# Fitting an antibody to a bacterial glutaredoxin family protein

How can an antibody grip a surface that mixes flexible, charged side chains with small hydrophobic residues and exposed backbone? This site on a bacterial glutaredoxin family protein poses that problem where both ends of the chain meet neighbouring loops, strands and helices.

Target sequence: MRMQWKLFVTRGCHLCELAEQVIRQAGLAAGAVETVEIGYDPELARRYGVRIPVLRLEPAGVELDWPFGADDVRRLHG

Starting antibody Fv: VH: QITLKESGPTLVKPTQTLTLTCTVSGFSLTRWNVHWIRQPPGKALEWLGVIYTNDNKIYNAAFMSRLTITKDNSKNQVVLTMNNMDPVDTATYYCARKGDDTIGFLYWGQGTLVTVSS VL: DIQMTQSPSSLSASVGDRVTITCKASQDVGFFLAWYQQKPGKAPKLLIYDGSTRATGVPDRFSGSGYGTDFTFTISSLQPEDIATYFCQQFFDWPYTFGQGTKLEIK

Folding the sequences together gives this model.
Amino acid sequence: MRMQWKLFVTRGCHLCELAEQVIRQAGLAAGAVETVEIGYDPELARRYGVRIPVLRLEPAGVELDWPFGADDVRRLHG
Amino acid sequence: QITLKESGPTLVKPTQTLTLTCTVSGFSLTRWNVHWIRQPPGKALEWLGVIYTNDNKIYNAAFMSRLTITKDNSKNQVVLTMNNMDPVDTATYYCARKGDDTIGFLYWGQGTLVTVSS
Amino acid sequence: DIQMTQSPSSLSASVGDRVTITCKASQDVGFFLAWYQQKPGKAPKLLIYDGSTRATGVPDRFSGSGYGTDFTFTISSLQPEDIATYFCQQFFDWPYTFGQGTKLEIK
């Protein structure tokens, strides 16, 4: 099973922009992370709404809540 | 001091199930993932899989049909089970953990050689 | 799976020589690359991670460089205790994969 990185965000989220910068600093290639907008999905909004930005690695099911640094992202790798 | 140690049988007959136990000390299985890696004699290392702190498992697809990794956090044990062993599975089996601030495998057990033969 | 190809497969050098080993990944692995030393009958020892960062306690003569697909490992001045097999490993994606190794011998 291949790693699937997802970053849960909403529009206008300043911290989400910082999270994207941290992810690049961690060495993940452009396009390796799927950005998932939560605002149009009630279930995602319920799960992540007060936690965003959240980085999730599937299928391992591990997550990082903001704040996180590049080392945290690389460590999430397993 | 962080340590990992593999234990279990060193000789297994073809078709039998291998069970190896990794006993860890100096860290908690609630905070650290543990990996299984093997090395056939004279050959490259092969990553078998990982058990995450949340008990989720990721297996190398080449072994997934016959591989199980489990753990007991209170006993500090991670268990590898591999069904239907074959002579090509003869290898030294290691458990390993990543370093605190590194992404490489910093801590390894001493390894245990498992020979699969009649 | 990401293949890791090392060159050369074996190497013979004299004490004091500069030794260079290369590792090529079949796809971009960013910084997610480590180098290990393994002596006969022993577990691997991590030398370099993130392509170029020395693990704690690893002598300065060991270094790594590269990003993406092409990586280089260097011993600046070979010592007698450096007789070992050296190999790279990517941890960008599952399954993690290892190079086949380079056996280093002293002349």

HC and LC mark the antibody's heavy and light chains, each numbered sequentially, and residues without a chain label belong to the target. All structures and outcomes here are computed predictions, untested by experiment.

## Trial 1: HC T53L

Problem: HC Thr53, in CDR-H2, has no steady contact with the target. What does a larger, nonpolar leucine do?

Solution: The modelled interface improves, and the mutation is kept. HC Leu53 only grazes Val62. Elsewhere, HC Lys98 and HC Asp101 gain hydrogen bonds to Arg74, while HC Tyr52 and LC Tyr96 lose theirs to His77, so the benefit may be indirect.

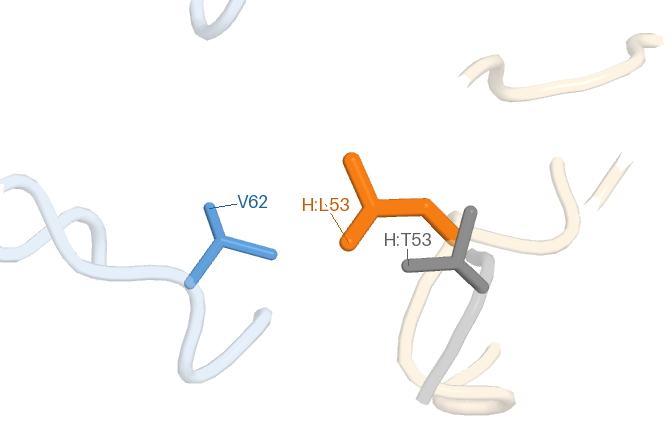
HC T53L near Val62, with the old side chain gray, the new one orange and target residues blue. Only one of the repeated predictions is pictured each time, with dashes for its possible hydrogen bonds; only those that persist from model to model count as bonds in the text.

## Trial 2: LC W94L

Problem: LC Trp94, in CDR-L3, lies against Arg2, Met3 and the stretch from Leu57 to Ala60. How does leucine compare?

Solution: The predicted effect is strongly negative. Leucine touches Met3 and forms a backbone hydrogen bond with Met1, but loses the other contacts. The broad indole probably bridges two target segments that leucine cannot span.

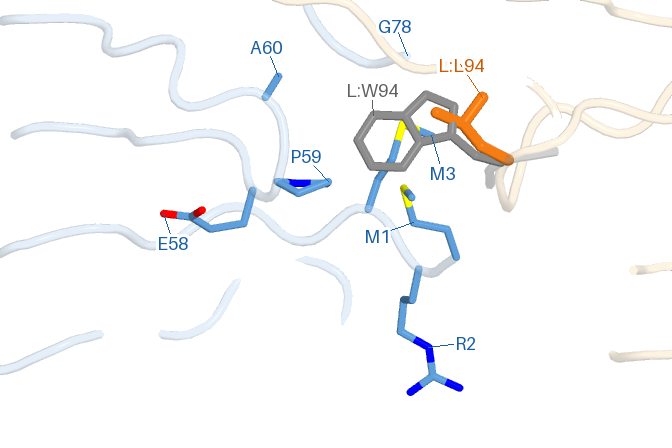
LC W94L with Met1 to Met3 and Glu58 to Ala60.

## Trial 3: HC W32Y/T102I

Problem: HC Trp32, in CDR-H1, rests on Arg75, while HC Thr102, in CDR-H3, has no steady partner. What follows from tyrosine and isoleucine?

Solution: The pair is predicted to stabilize the complex and is carried forward. HC Tyr32 lets go of Arg75, HC Ile102 brushes Arg74, and LC Asp93 gains a salt bridge with Arg2. That bridge may help, but neither mutation can be credited alone.

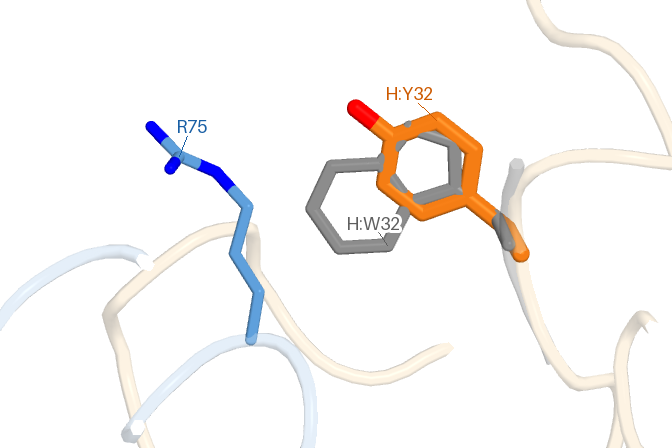
HC W32Y beside Arg75.

## Trial 4: HC Y32W/K98V and LC F91L

Problem: HC Tyr32 lacks a steady contact. HC Lys98, in CDR-H3, bonds to the Arg74 backbone and touches His77 and Gly78. LC Phe91 touches Gly78 and bonds to His77 through its own backbone. What if they become tryptophan, valine and leucine?

Solution: The predicted effect is positive, making this the best design so far. HC Trp32 again covers Arg75, HC Val98 touches Gly78, and LC Leu91 keeps the backbone bond. HC Arg31 and HC Asn33 gain hydrogen bonds to Arg75 and Leu76, respectively. Smaller side chains may let the target's tail settle better, though no mutation is isolated.

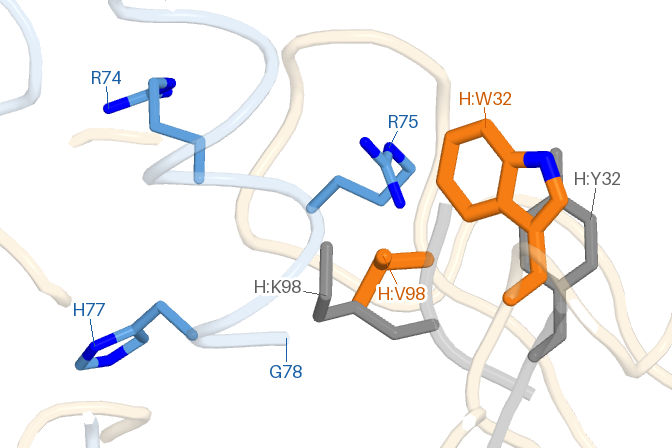
HC Y32W/K98V with Arg74, Arg75, His77 and Gly78.

## Trial 5: LC L91N/F92G

Problem: The LC Leu91 backbone bonds to His77, and LC Phe92 leans on Met1. What happens with asparagine and glycine?

Solution: The modelled interface deteriorates sharply. The His77 bond survives, but glycine loses Met1 and only skims Met3 and His77. Reduced hydrophobic bulk or a floppier loop could be responsible.

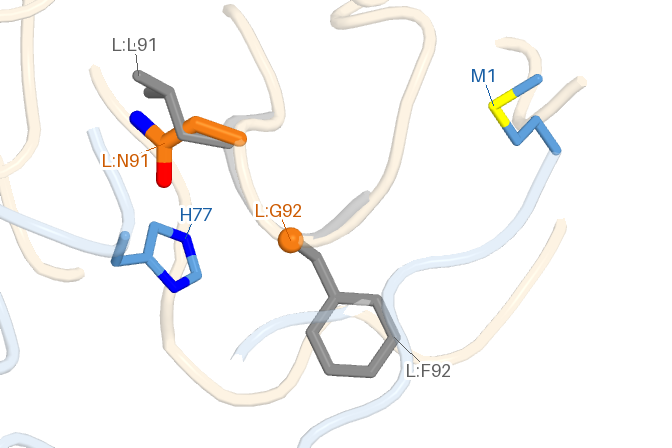
LC L91N/F92G with Met1 and His77.

## Trial 6: HC N54S/V98L/I103V

Problem: HC Asn54 bonds to the backbone of Ala60 and Gly61 and touches Val62. HC Val98 meets Gly78, and HC Ile103 meets Arg74 and His77. How do serine, leucine and valine fare?

Solution: Together they are predicted to destabilize the complex greatly. HC Leu98 and HC Val103 retain their partners, but HC Ser54 keeps only the Ala60 bond. Serine's shorter reach is one plausible cause.

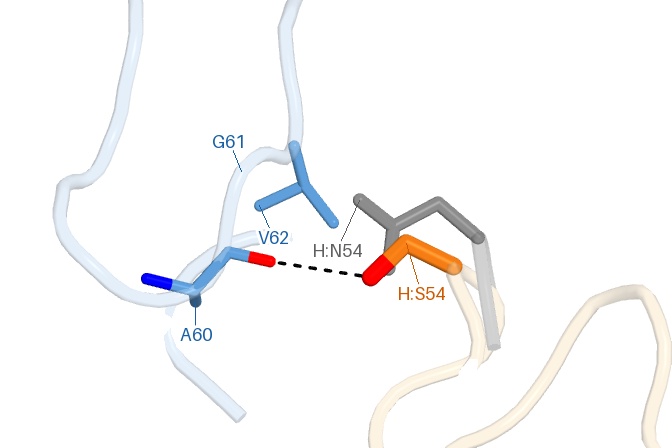
HC N54S beside Ala60, Gly61 and Val62.

## Trial 7: LC Y96F

Problem: LC Tyr96 contacts Met3 and hydrogen-bonds to the His77 backbone. What does removing its hydroxyl do?

Solution: The predicted effect is neutral, and tyrosine stays. Phenylalanine loses the bond but still meets Met3, suggesting that the hydroxyl adds little.

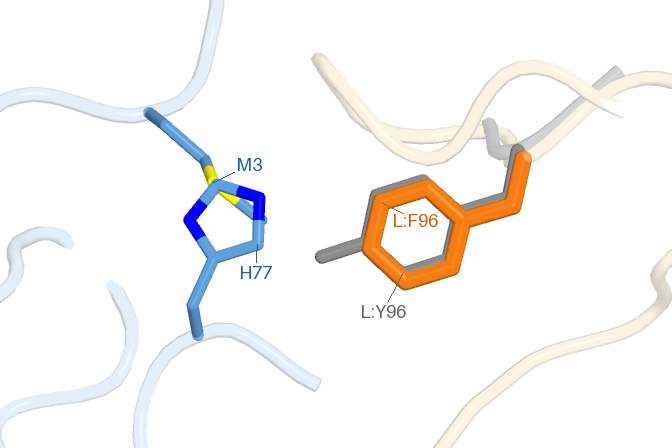
LC Y96F with Met3 and His77.

## Trial 8: HC Y52W/N54L and LC W94L

Problem: HC Tyr52 covers Leu57, Ala60 and Val62, HC Asn54 bonds to Ala60 and Gly61, and LC Trp94 reaches from Arg2 and Met3 to that same loop. What do tryptophan, leucine and leucine bring?

Solution: The modelled interface deteriorates markedly. HC Trp52 gains Met3 and a bond to the Leu76 backbone, but HC Leu54 keeps only Val62, and LC Leu94 only Arg2 and Met3. Given trial 2, LC W94L may account for much of the loss.

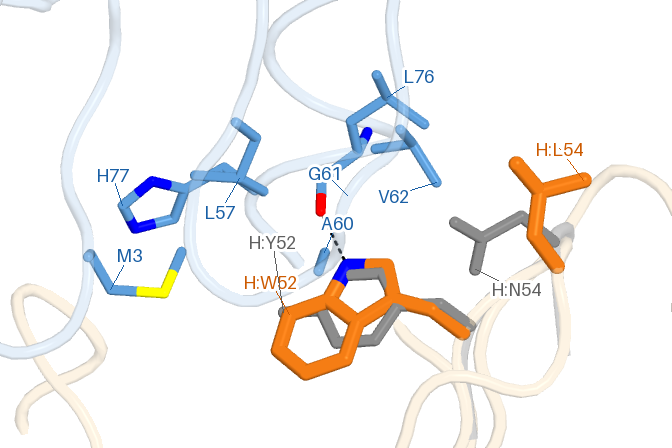
HC Y52W/N54L with Met3, Leu57, Ala60 to Val62 and Leu76.

## Trial 9: LC F92D

Problem: LC Phe92 sits against Met1. How does a charged aspartate behave here?

Solution: The prediction is essentially unchanged, and phenylalanine is retained. Aspartate leaves Met1 and lightly touches Met3 and His77. The ring seems dispensable, so the loss in trial 5 more likely reflects glycine's flexibility or LC L91N.

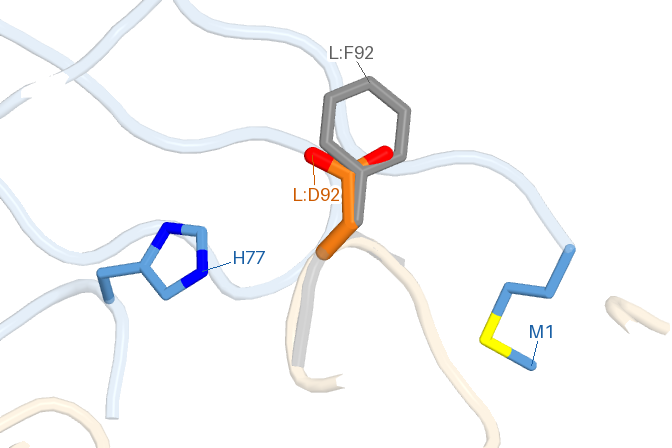
LC F92D with Met1 and His77.

## Trial 10: LC Y49Q/D93F

Problem: Framework residue LC Tyr49 grazes Arg74. LC Asp93 touches Met1 and Arg2 and bonds to the backbone of Arg2 and Met3. What comes of glutamine and phenylalanine?

Solution: The predicted effect is strongly negative. The modelled arrangement is too uncertain to describe new contacts. Phenylalanine's side chain cannot accept hydrogen bonds as aspartate's does, which may loosen the target's N-terminus.

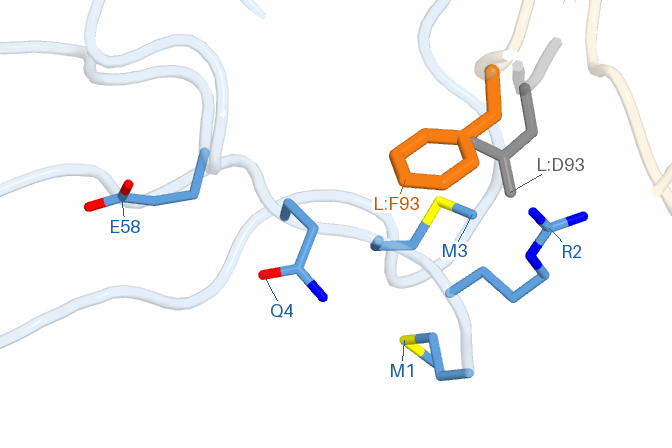
LC D93F with Met1 to Gln4 and Glu58.

## Trial 11: HC R31S/D101L

Problem: HC Arg31 bonds through its backbone to Arg75, placing like charges close together. HC Asp101 touches Asp71 and holds Arg74 by a salt bridge and a backbone bond. How do serine and leucine compare?

Solution: This pair is predicted to destabilize the complex substantially. HC Ser31 scarcely reaches Arg75, and HC Leu101 loses the salt bridge while keeping its other contacts. These losses probably outweigh any relief from repulsion.

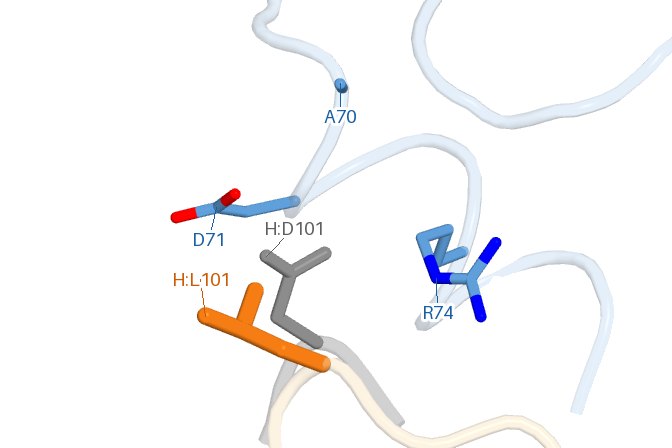
HC D101L with Ala70, Asp71 and Arg74.

## Trial 12: HC N54D and LC Y49R

Problem: HC Asn54 bonds to the Ala60 and Gly61 backbone, and LC Tyr49 lies at the edge of Arg74. What if both become charged?

Solution: The modelled interface deteriorates severely. HC Asp54 touches Val62 but loses both bonds, and LC Arg49 finds no steady partner. Aspartate lacks the amide's hydrogen bond donor, which may matter, though either mutation could contribute.

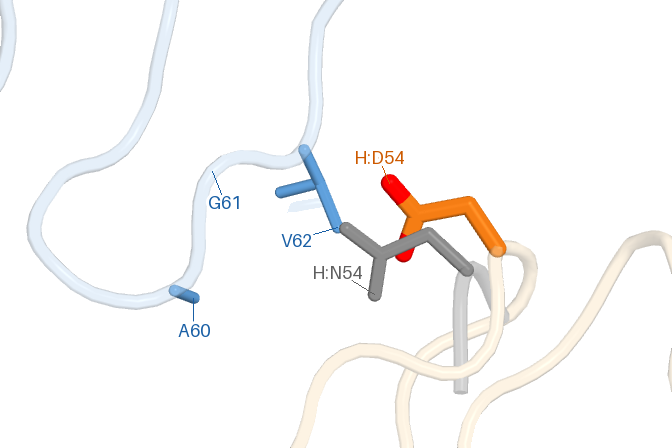
HC N54D beside Ala60, Gly61 and Val62.

## Trial 13: HC N54Q/V98K and LC W94Y

Problem: HC Asn54 and LC Trp94 both engage the loop around Ala60, while HC Val98 touches Gly78. What results from a longer amide, a smaller aromatic and the return of lysine?

Solution: A large negative effect is predicted. HC Lys98 bonds to His77 and Gly78, but HC Gln54 loses the backbone bonds and LC Tyr94 retains only Met3 and Pro59. Similar chemistry apparently cannot replace the original shapes, although the three effects are not separable.

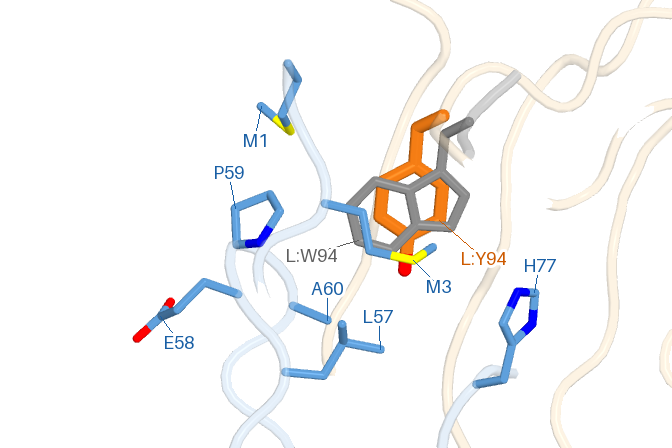
LC W94Y with Met1, Met3, Leu57 to Ala60 and His77.

## Trial 14: HC I102W and LC L91A

Problem: HC Ile102 brushes Arg74, and the LC Leu91 backbone bonds to His77. What happens when the first grows and the second shrinks?

Solution: The mutations are predicted to destabilize the complex considerably. HC Trp102 makes no lasting contact, and LC Ala91 keeps the bond. Heavy chain contacts with Leu57, Val62 and Leu76 thin out, hinting at a wider shift that local contacts do not explain.

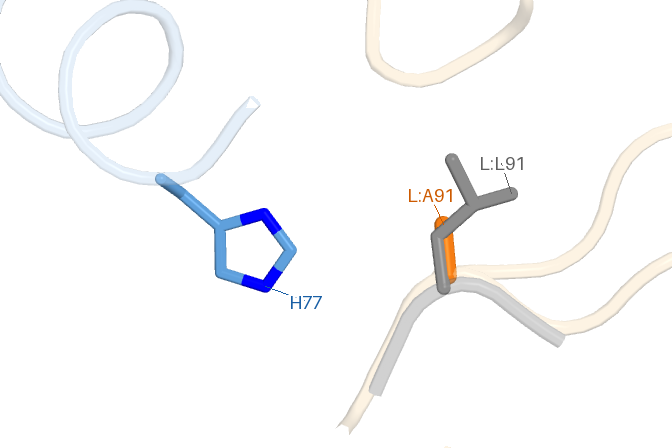
LC L91A beside His77.

## Trial 15: LC D50W

Problem: LC Asp50, in CDR-L2, forms a salt bridge with Arg74. What does exchanging charge for aromatic surface do?

Solution: The modelled interface deteriorates. Tryptophan reaches Ala26 and Gly27, but Arg74 loses both this bridge and its bond to the HC Asp101 backbone. Charge pairing appears worth more than the new packing.

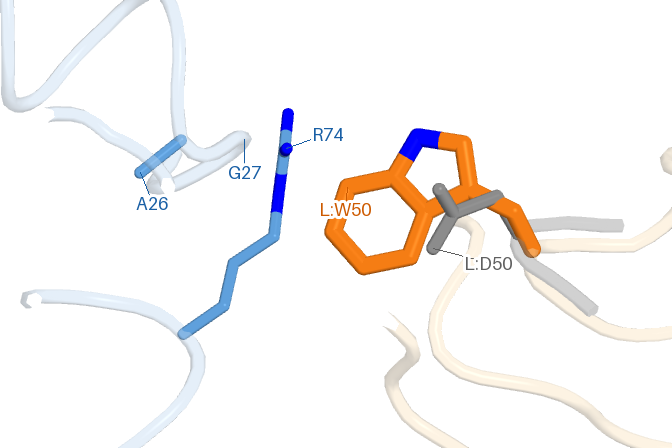
LC D50W with Ala26, Gly27 and Arg74.

## Trial 16: LC Y49Q

Problem: LC Tyr49 makes only glancing contact with Arg74. What does glutamine do on its own?

Solution: The predicted effect is negative. Glutamine has no steady target contact. So small a change explains little, though the ring may support nearby loops. The larger loss in trial 10 suggests that LC D93F adds harm there.

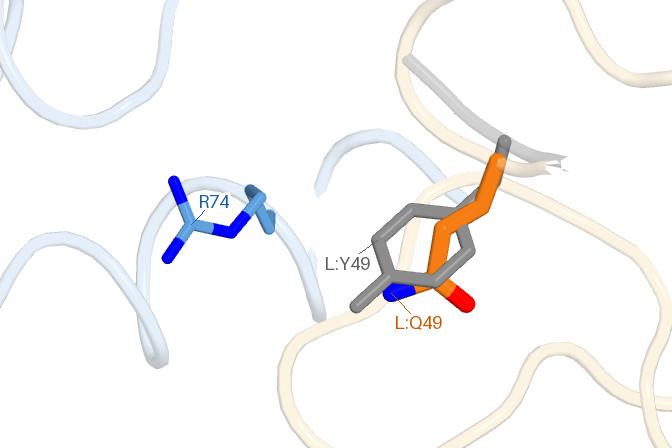
LC Y49Q near Arg74.

## The best design

The design from trial 4 is the best overall, with a confidently modelled interface that improves greatly on the start. It carries HC T53L/K98V/T102I and LC F91L, with HC Trp32 restored.

Its sequence: VH: QITLKESGPTLVKPTQTLTLTCTVSGFSLTRWNVHWIRQPPGKALEWLGVIYLNDNKIYNAAFMSRLTITKDNSKNQVVLTMNNMDPVDTATYYCARVGDDIIGFLYWGQGTLVTVSS VL: DIQMTQSPSSLSASVGDRVTITCKASQDVGFFLAWYQQKPGKAPKLLIYDGSTRATGVPDRFSGSGYGTDFTFTISSLQPEDIATYFCQQLFDWPYTFGQGTKLEIK

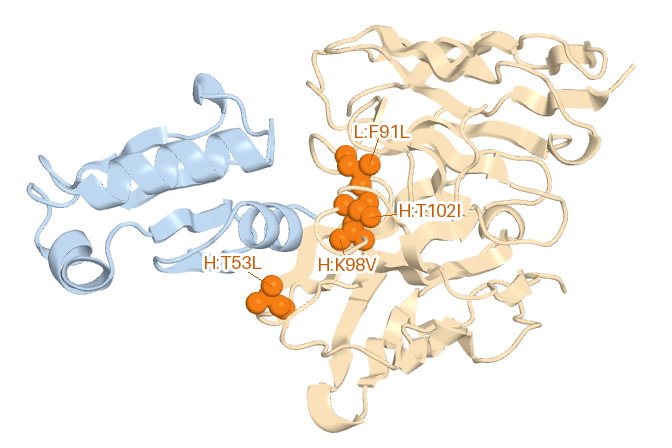
The whole final complex, with the target pale blue, the binder pale orange and side chains that differ from the start as orange spheres.

## What this target wants from a binder

At the target's N-terminus and the Ala60 loop, the predictions favor a broad tryptophan at LC 94, with aspartate at LC 93 and asparagine at HC 54 to hydrogen-bond to exposed backbone. Along the C-terminal helix, they favor aspartates at LC 50 and HC 101 around Arg74, and medium-sized aliphatic residues at HC 98 and LC 91 near His77 and Gly78. Leucine at HC 53 and tyrosine at LC 49 are preferred despite their light contacts.

LC 92 tolerates aspartate, and LC 96 can spare its hydroxyl. The predictions argue against shrinking LC Trp94 or removing Arg74's acidic partners. They also disfavor replacing HC Asn54 or LC Asp93, although that evidence, like the evidence for HC 98, HC 101 and LC 91, comes only from combined mutations.